Q: The target is a DUF1320 domain-containing protein from a Nitrososphaeria archaeon, possibly just one domain of it: MYVRYASKSMVIERLVPNPSERLEFENIYGADIESKLQAADAFIDAMLQGYVDVPLNDPPRILMEAAADCAAALFLFDRKDVESARELMARCEKLVEVFRSRFRYFGLAGATE

The binder is a nanobody that starts as: QVQLQESGGGLVQAGGSLRLSCAASGSISRIRDMGWYRQAPGKQRELVAVILVDGTKYADSVKGRFTISRDNAKNTVYLQMDSLRPEDTAVYYCNAYDFGGSISSYWGQGTQVTVSS

Which part of the target is the site?

A: It comprises the target's helical residues L15, E24, F25, N27, I28, Y29, D32, F75, L76, D78, R79 and S84, with loop residues K80 and D81. Numbering runs sequentially along each chain, without an antibody scheme. All structures and outcomes here are computed predictions, so real binding may differ.

Q: What does I103→T do in the binder's CDR3?

A: The starting design, our first template, has no reliable placement on the target, so I103 has no known partners. Predicted binding is unchanged, and the mutation is not kept. T103 does hydrogen-bond to the backbone of target L15, which isoleucine's side chain cannot do, but that alone seems insufficient.

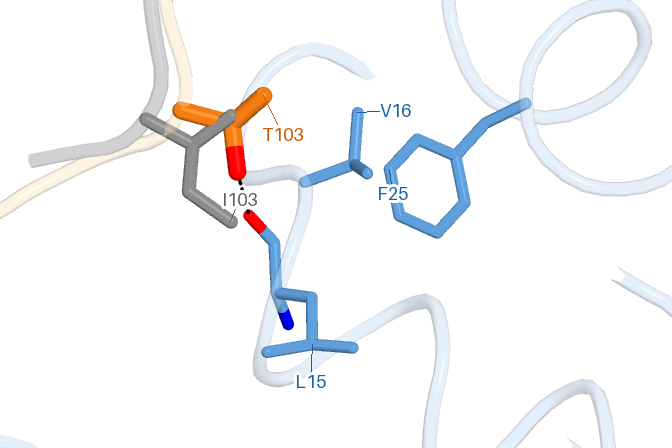
I103→T beside target L15, V16 and F25, with the old side chain gray, the new one orange and target residues blue. In every panel, a dashed line is a polar contact in that particular model; only those that persist from model to model count as bonds in the text.

Q: And D33→W + S105→R, in CDR1 and CDR3?

A: Neither original residue has dependable contacts. The variant comes out behind in the prediction. Its placement is also uncertain, so contacts cannot explain the loss.

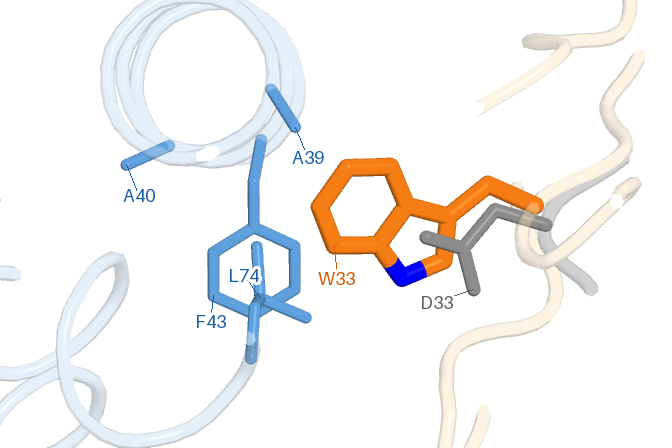
D33→W near target A39, A40, F43 and L74, with the old binder laid onto the new pose.

Q: What about D33→E?

A: With D33's partners still unknown, this lengthens the side chain and keeps its charge. Predicted binding is unchanged, and the pose stays unresolved.

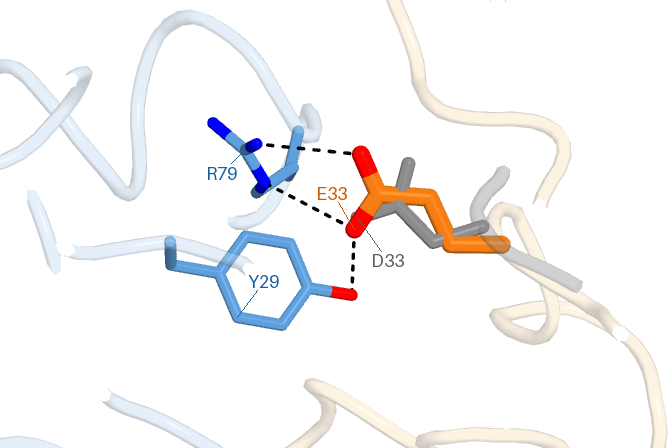
D33→E with target Y29 and R79.

Q: How does D54→E + F99→Q fare?

A: These CDR2 and CDR3 residues have no established contacts in the template. Predicted binding is reduced. Losing an aromatic ring could matter, but two mutations and no trustworthy pose leave the cause open.

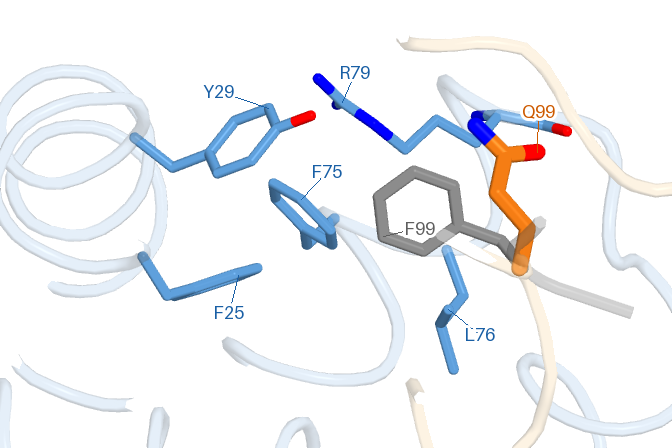
F99→Q among target F25, Y29, F75, L76 and R79.

Q: And K57→I + G100→P?

A: What K57 in CDR2 and G100 in CDR3 touch is unclear. This pair falls behind the template in the prediction, again without a settled pose. It removes a charge and stiffens a loop, and either could be responsible.

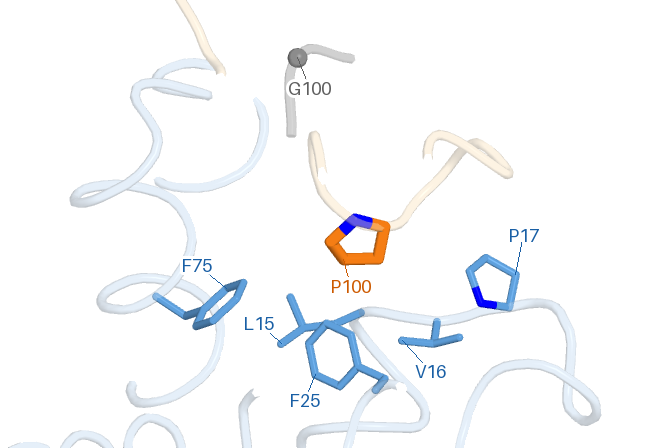
G100→P near target L15, V16, P17, F25 and F75, with the old binder laid onto the new pose.

Q: What does K57→S do by itself?

A: It swaps the same lysine, partners unknown, for a small polar residue. Predicted binding is reduced. Both variants lacking K57 lose ground, suggesting that its length or charge helps, though no reliable contacts show how.

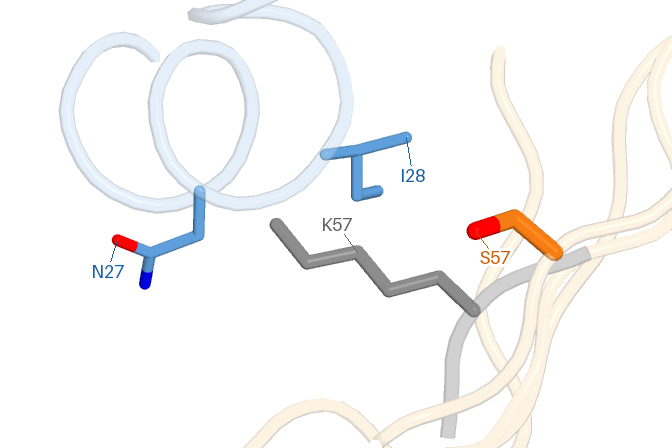
K57→S beside target N27 and I28.

Q: And D54→E alone?

A: D54 cannot be located against the target in this template. Predicted binding is unchanged, and E54 is no easier to place. That makes F99→Q the likelier cause of the earlier pair's loss.

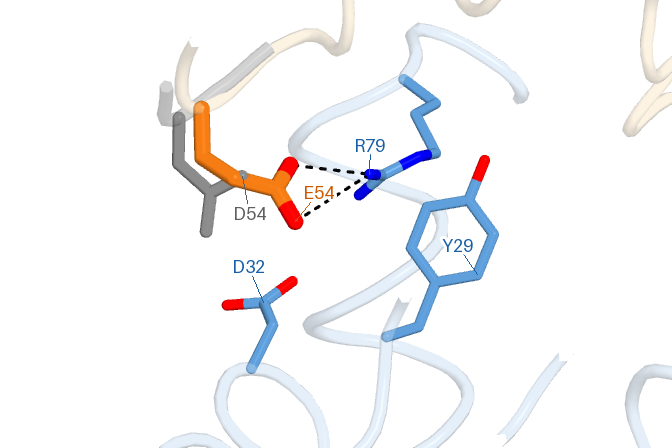
D54→E with target Y29, D32 and R79.

Q: What happens with G100→K?

A: A glycine with no assignable contacts gains a long, positive side chain. The variant comes out level in the prediction. K100 only grazes target D81 and S84, apparently too lightly to help.

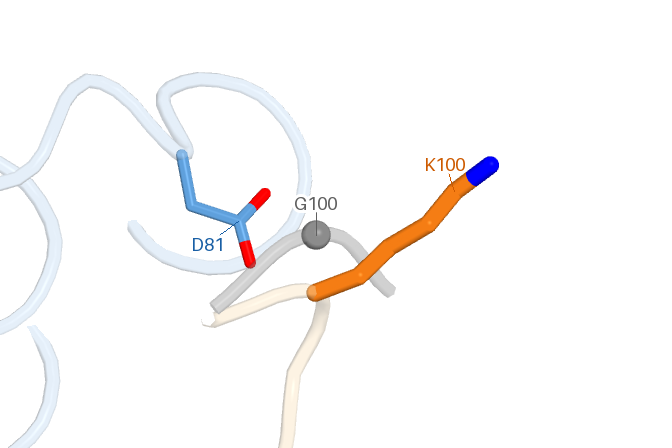
G100→K near target D81.

Q: How about L52→K + I103→T?

A: The template is still the starting design, with no clear partners for L52 in CDR2 or for I103. Predicted binding is improved, and this variant becomes the template. K52 forms a salt bridge with target D32, hydrogen-bonds to the backbone of target I28, and rests against Y29 and D32. T103 again bonds to the backbone of target L15. Since I103→T alone makes no difference, the lysine probably drives the gain, perhaps with the threonine's help. Its hydrocarbon stem can pack as leucine would, while its charged tip reaches polar partners.

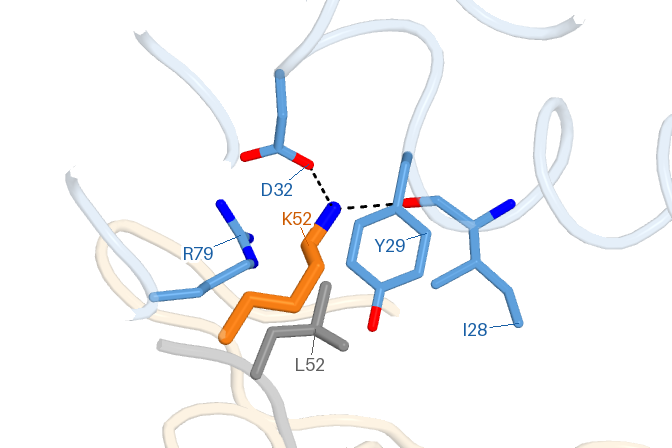
L52→K among target I28, Y29, D32 and R79.

Q: What does R32→W + D33→L do in CDR1?

A: Binder R32 lies against target R79 and K80, close to the latter's like charge. Binder D33 packs with and hydrogen-bonds to target Y29, and forms a salt bridge with R79. The variant comes out far behind in the prediction and has no dependable pose. Leucine cannot make the aspartate's polar bonds, a plausible cause, although the bulky tryptophan may contribute.

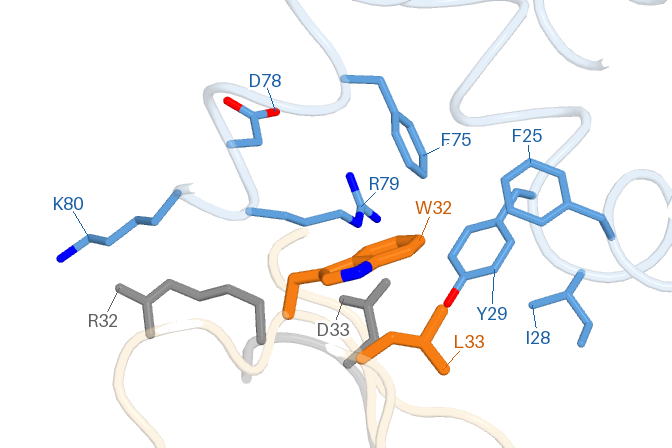
R32→W + D33→L laid onto the template's pose, near target residues including Y29, R79 and K80.

Q: And K52→H?

A: K52 engages target D32, Y29 and the I28 backbone. Predicted binding is sharply reduced, and the binder's placement becomes uncertain. Histidine is shorter and mostly neutral, so it probably fails, like the original leucine, to supply the salt bridge.

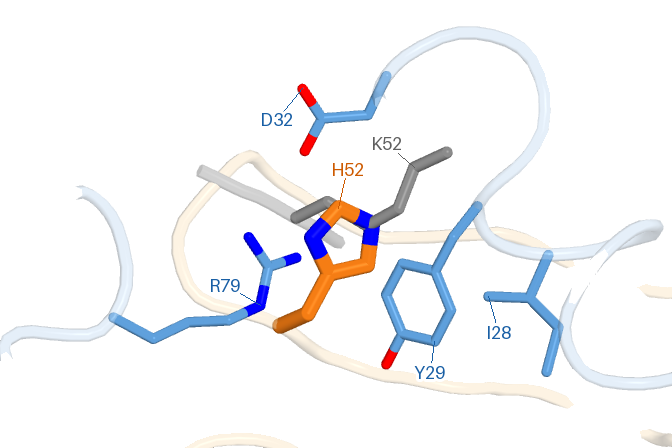
K52→H with target I28, Y29, D32 and R79.

Q: What about V50→Y in CDR2?

A: V50 sits against target I28. The variant comes out ahead in the prediction and is the new template. Y50 touches the same isoleucine, while elsewhere binder D54 gains contact with target D32 and a salt bridge to R79, and binder Y97 reaches target F25. The larger ring may cover the isoleucine better and settle neighboring residues against the site.

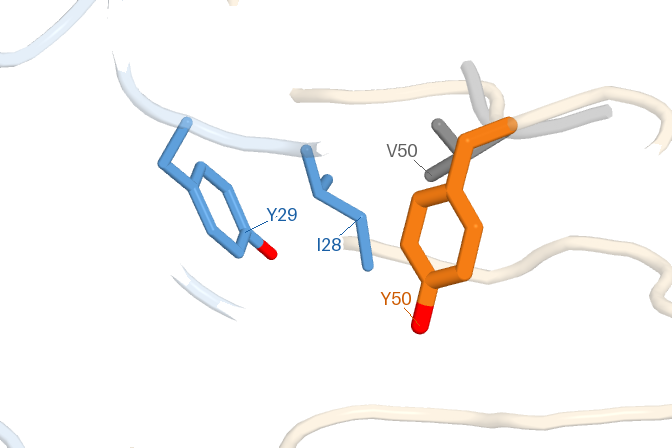
V50→Y beside target I28 and Y29.

Q: How does Y97→Q + T103→Q fare?

A: In CDR3, Y97 lies across target F25, I28 and Y29, and T103 bonds to the backbone of target L15. Predicted binding is greatly reduced, with no credible pose left. Glutamine may be a poor substitute for a ring on that hydrophobic patch, or too long for threonine's bond; the two effects cannot be separated.

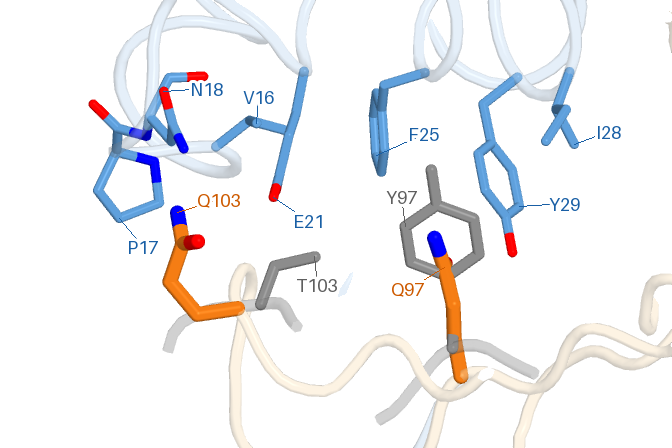
Y97→Q + T103→Q laid onto the template's pose, near target residues including V16, P17, F25, I28 and Y29.

Q: And Y50→D + S102→R?

A: Y50 covers target I28, while S102 in CDR3 just brushes target P17. The prediction puts this variant far behind and cannot place it reliably. A carboxylate against isoleucine is probably costly, though the added arginine could also interfere.

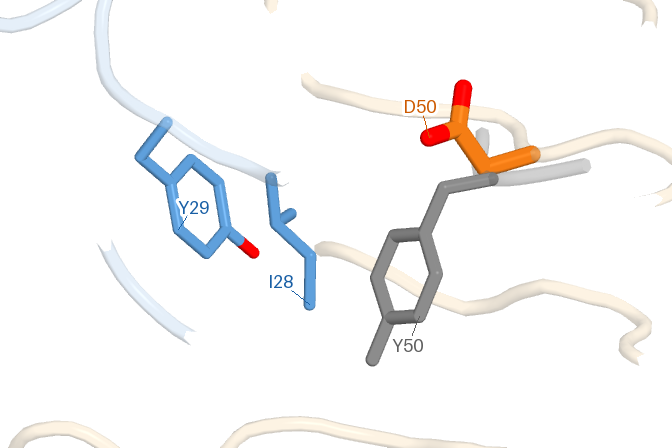
Y50→D beside target I28 and Y29.

Q: What does F99→L do?

A: F99 nestles among target F25, Y29, F75, L76 and R79. Predicted binding is reduced. L99 retains only Y29 and F75, so hydrophobicity alone seems insufficient without the ring's breadth. That also fits the earlier suspicion about glutamine here.

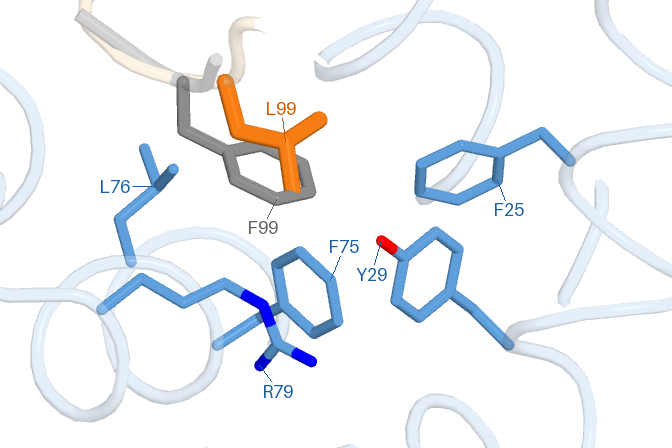
F99→L among target F25, Y29, F75, L76 and R79.

Q: What about K52→R + T103→L?

A: K52 holds target D32, Y29 and the I28 backbone, and T103 holds the backbone of target L15. This pair comes out far behind in the prediction. Yet R52 keeps lysine's interactions and adds packing with target I28, and binder V53 gains contact with target D78. L103 leans on target V16 and F25 but loses the hydrogen bond. That loss is a plausible cause, although arginine's bulkier tip cannot be excluded.

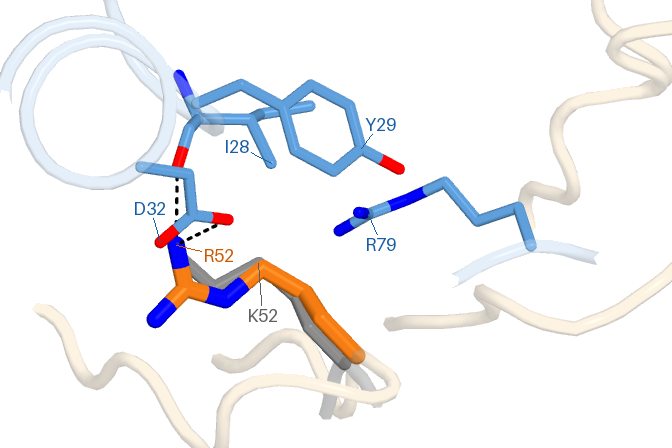
K52→R with target I28, Y29, D32 and R79.

Q: What does I28→T do in the binder's own CDR1?

A: Binder I28 has no persistent contact with the target. Predicted binding is unchanged, so the template stays. T28 makes no lasting contact either, and binder K57 stops packing against target N27 at no apparent cost.

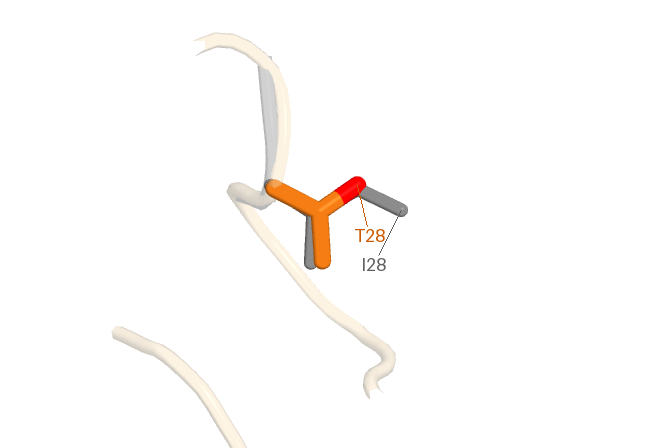
Binder I28→T, with no target residue close enough to draw.

Q: And I28→T + D98→A in the binder?

A: Neither I28 nor D98, in CDR3, touches the target consistently. Predicted binding is greatly improved, and both mutations enter the template. The new residues also lack steady contacts, but others shift. Binder R32 gains a hydrogen bond to the backbone of target R79, framework Y37 meets target I28, and T103 meets target F25. Packing is lost between binder K57 and target N27, and between binder F99 and target L76.

Because I28→T alone changes little, D98→A is implicated, by itself or in combination. Direct contacts do not explain it. Removing a charge between Y97 and F99 may let the loop sit more favorably.

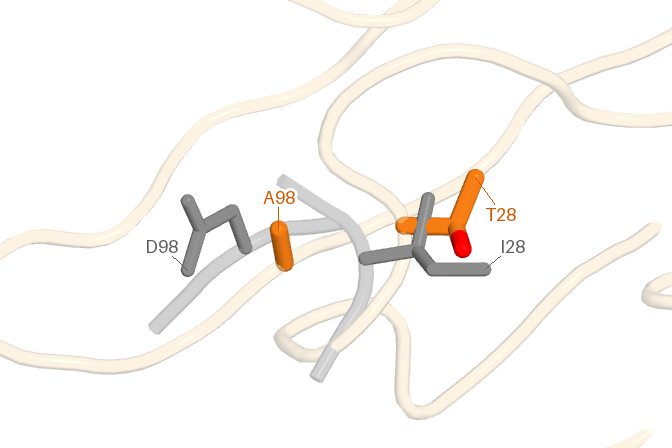
Binder I28→T + D98→A, with no target residue close enough to draw.

Q: How does N95→L fare?

A: N95, at the base of CDR3, only skims target I28. The variant comes out behind in the prediction. L95 touches that residue just as lightly, while binder Y37 gains a hydrogen bond to target N27 and binder K52 packs against target I28. These contacts do not account for the loss.

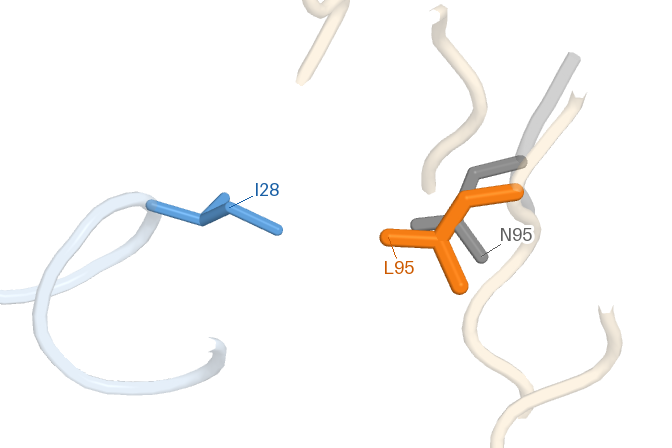
N95→L near target I28.

Q: Which design is best overall?

A: The one carrying I28→T + V50→Y + L52→K + D98→A + I103→T comes out far ahead of the start in the prediction, with a confidently modelled interface: QVQLQESGGGLVQAGGSLRLSCAASGSTSRIRDMGWYRQAPGKQRELVAYIKVDGTKYADSVKGRFTISRDNAKNTVYLQMDSLRPEDTAVYYCNAYAFGGSTSSYWGQGTQVTVSS

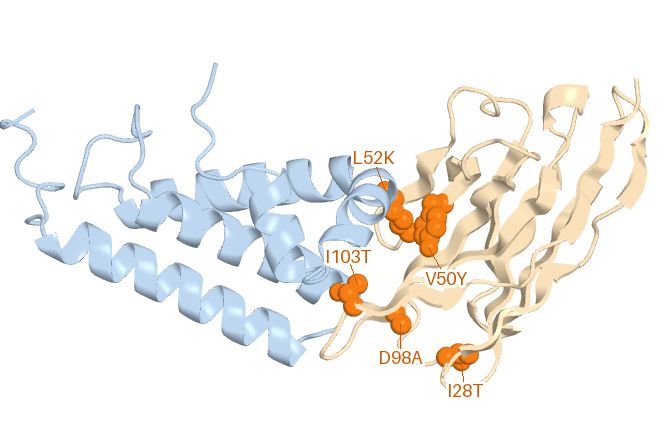
The final complex, with the target pale blue, the binder pale orange and side chains that differ from the start as orange spheres.

Q: So what does this target want from a binder?

A: The predictions favor aromatic side chains over its hydrophobic patch: binder Y50 on target I28, Y97 on target F25, I28 and Y29, and F99 among target F25, Y29, F75 and R79. The binder's framework Y37 and W107 extend the contact to target E24.

Around that patch they favor matched polar groups. Binder K52 pairs with target D32, and the acidic D33 and D54 pair with target R79, although D54 also sits near the target's negative D32 and D78. Binder R32, K52, K57 and the small hydroxyl-bearing T103 hydrogen-bond to the target's backbone, while the backbone of binder G101 bonds to target D81. At binder position 98, alanine appears preferable to aspartate despite making no steady contact.

They disfavor histidine at binder position 52, serine at 57, and leucine at 95 or 99. Paired mutations that strip the polar bonds from 33 or 103, or the rings from 50 or 97, also fall far behind in the prediction, though each mutation's share remains uncertain.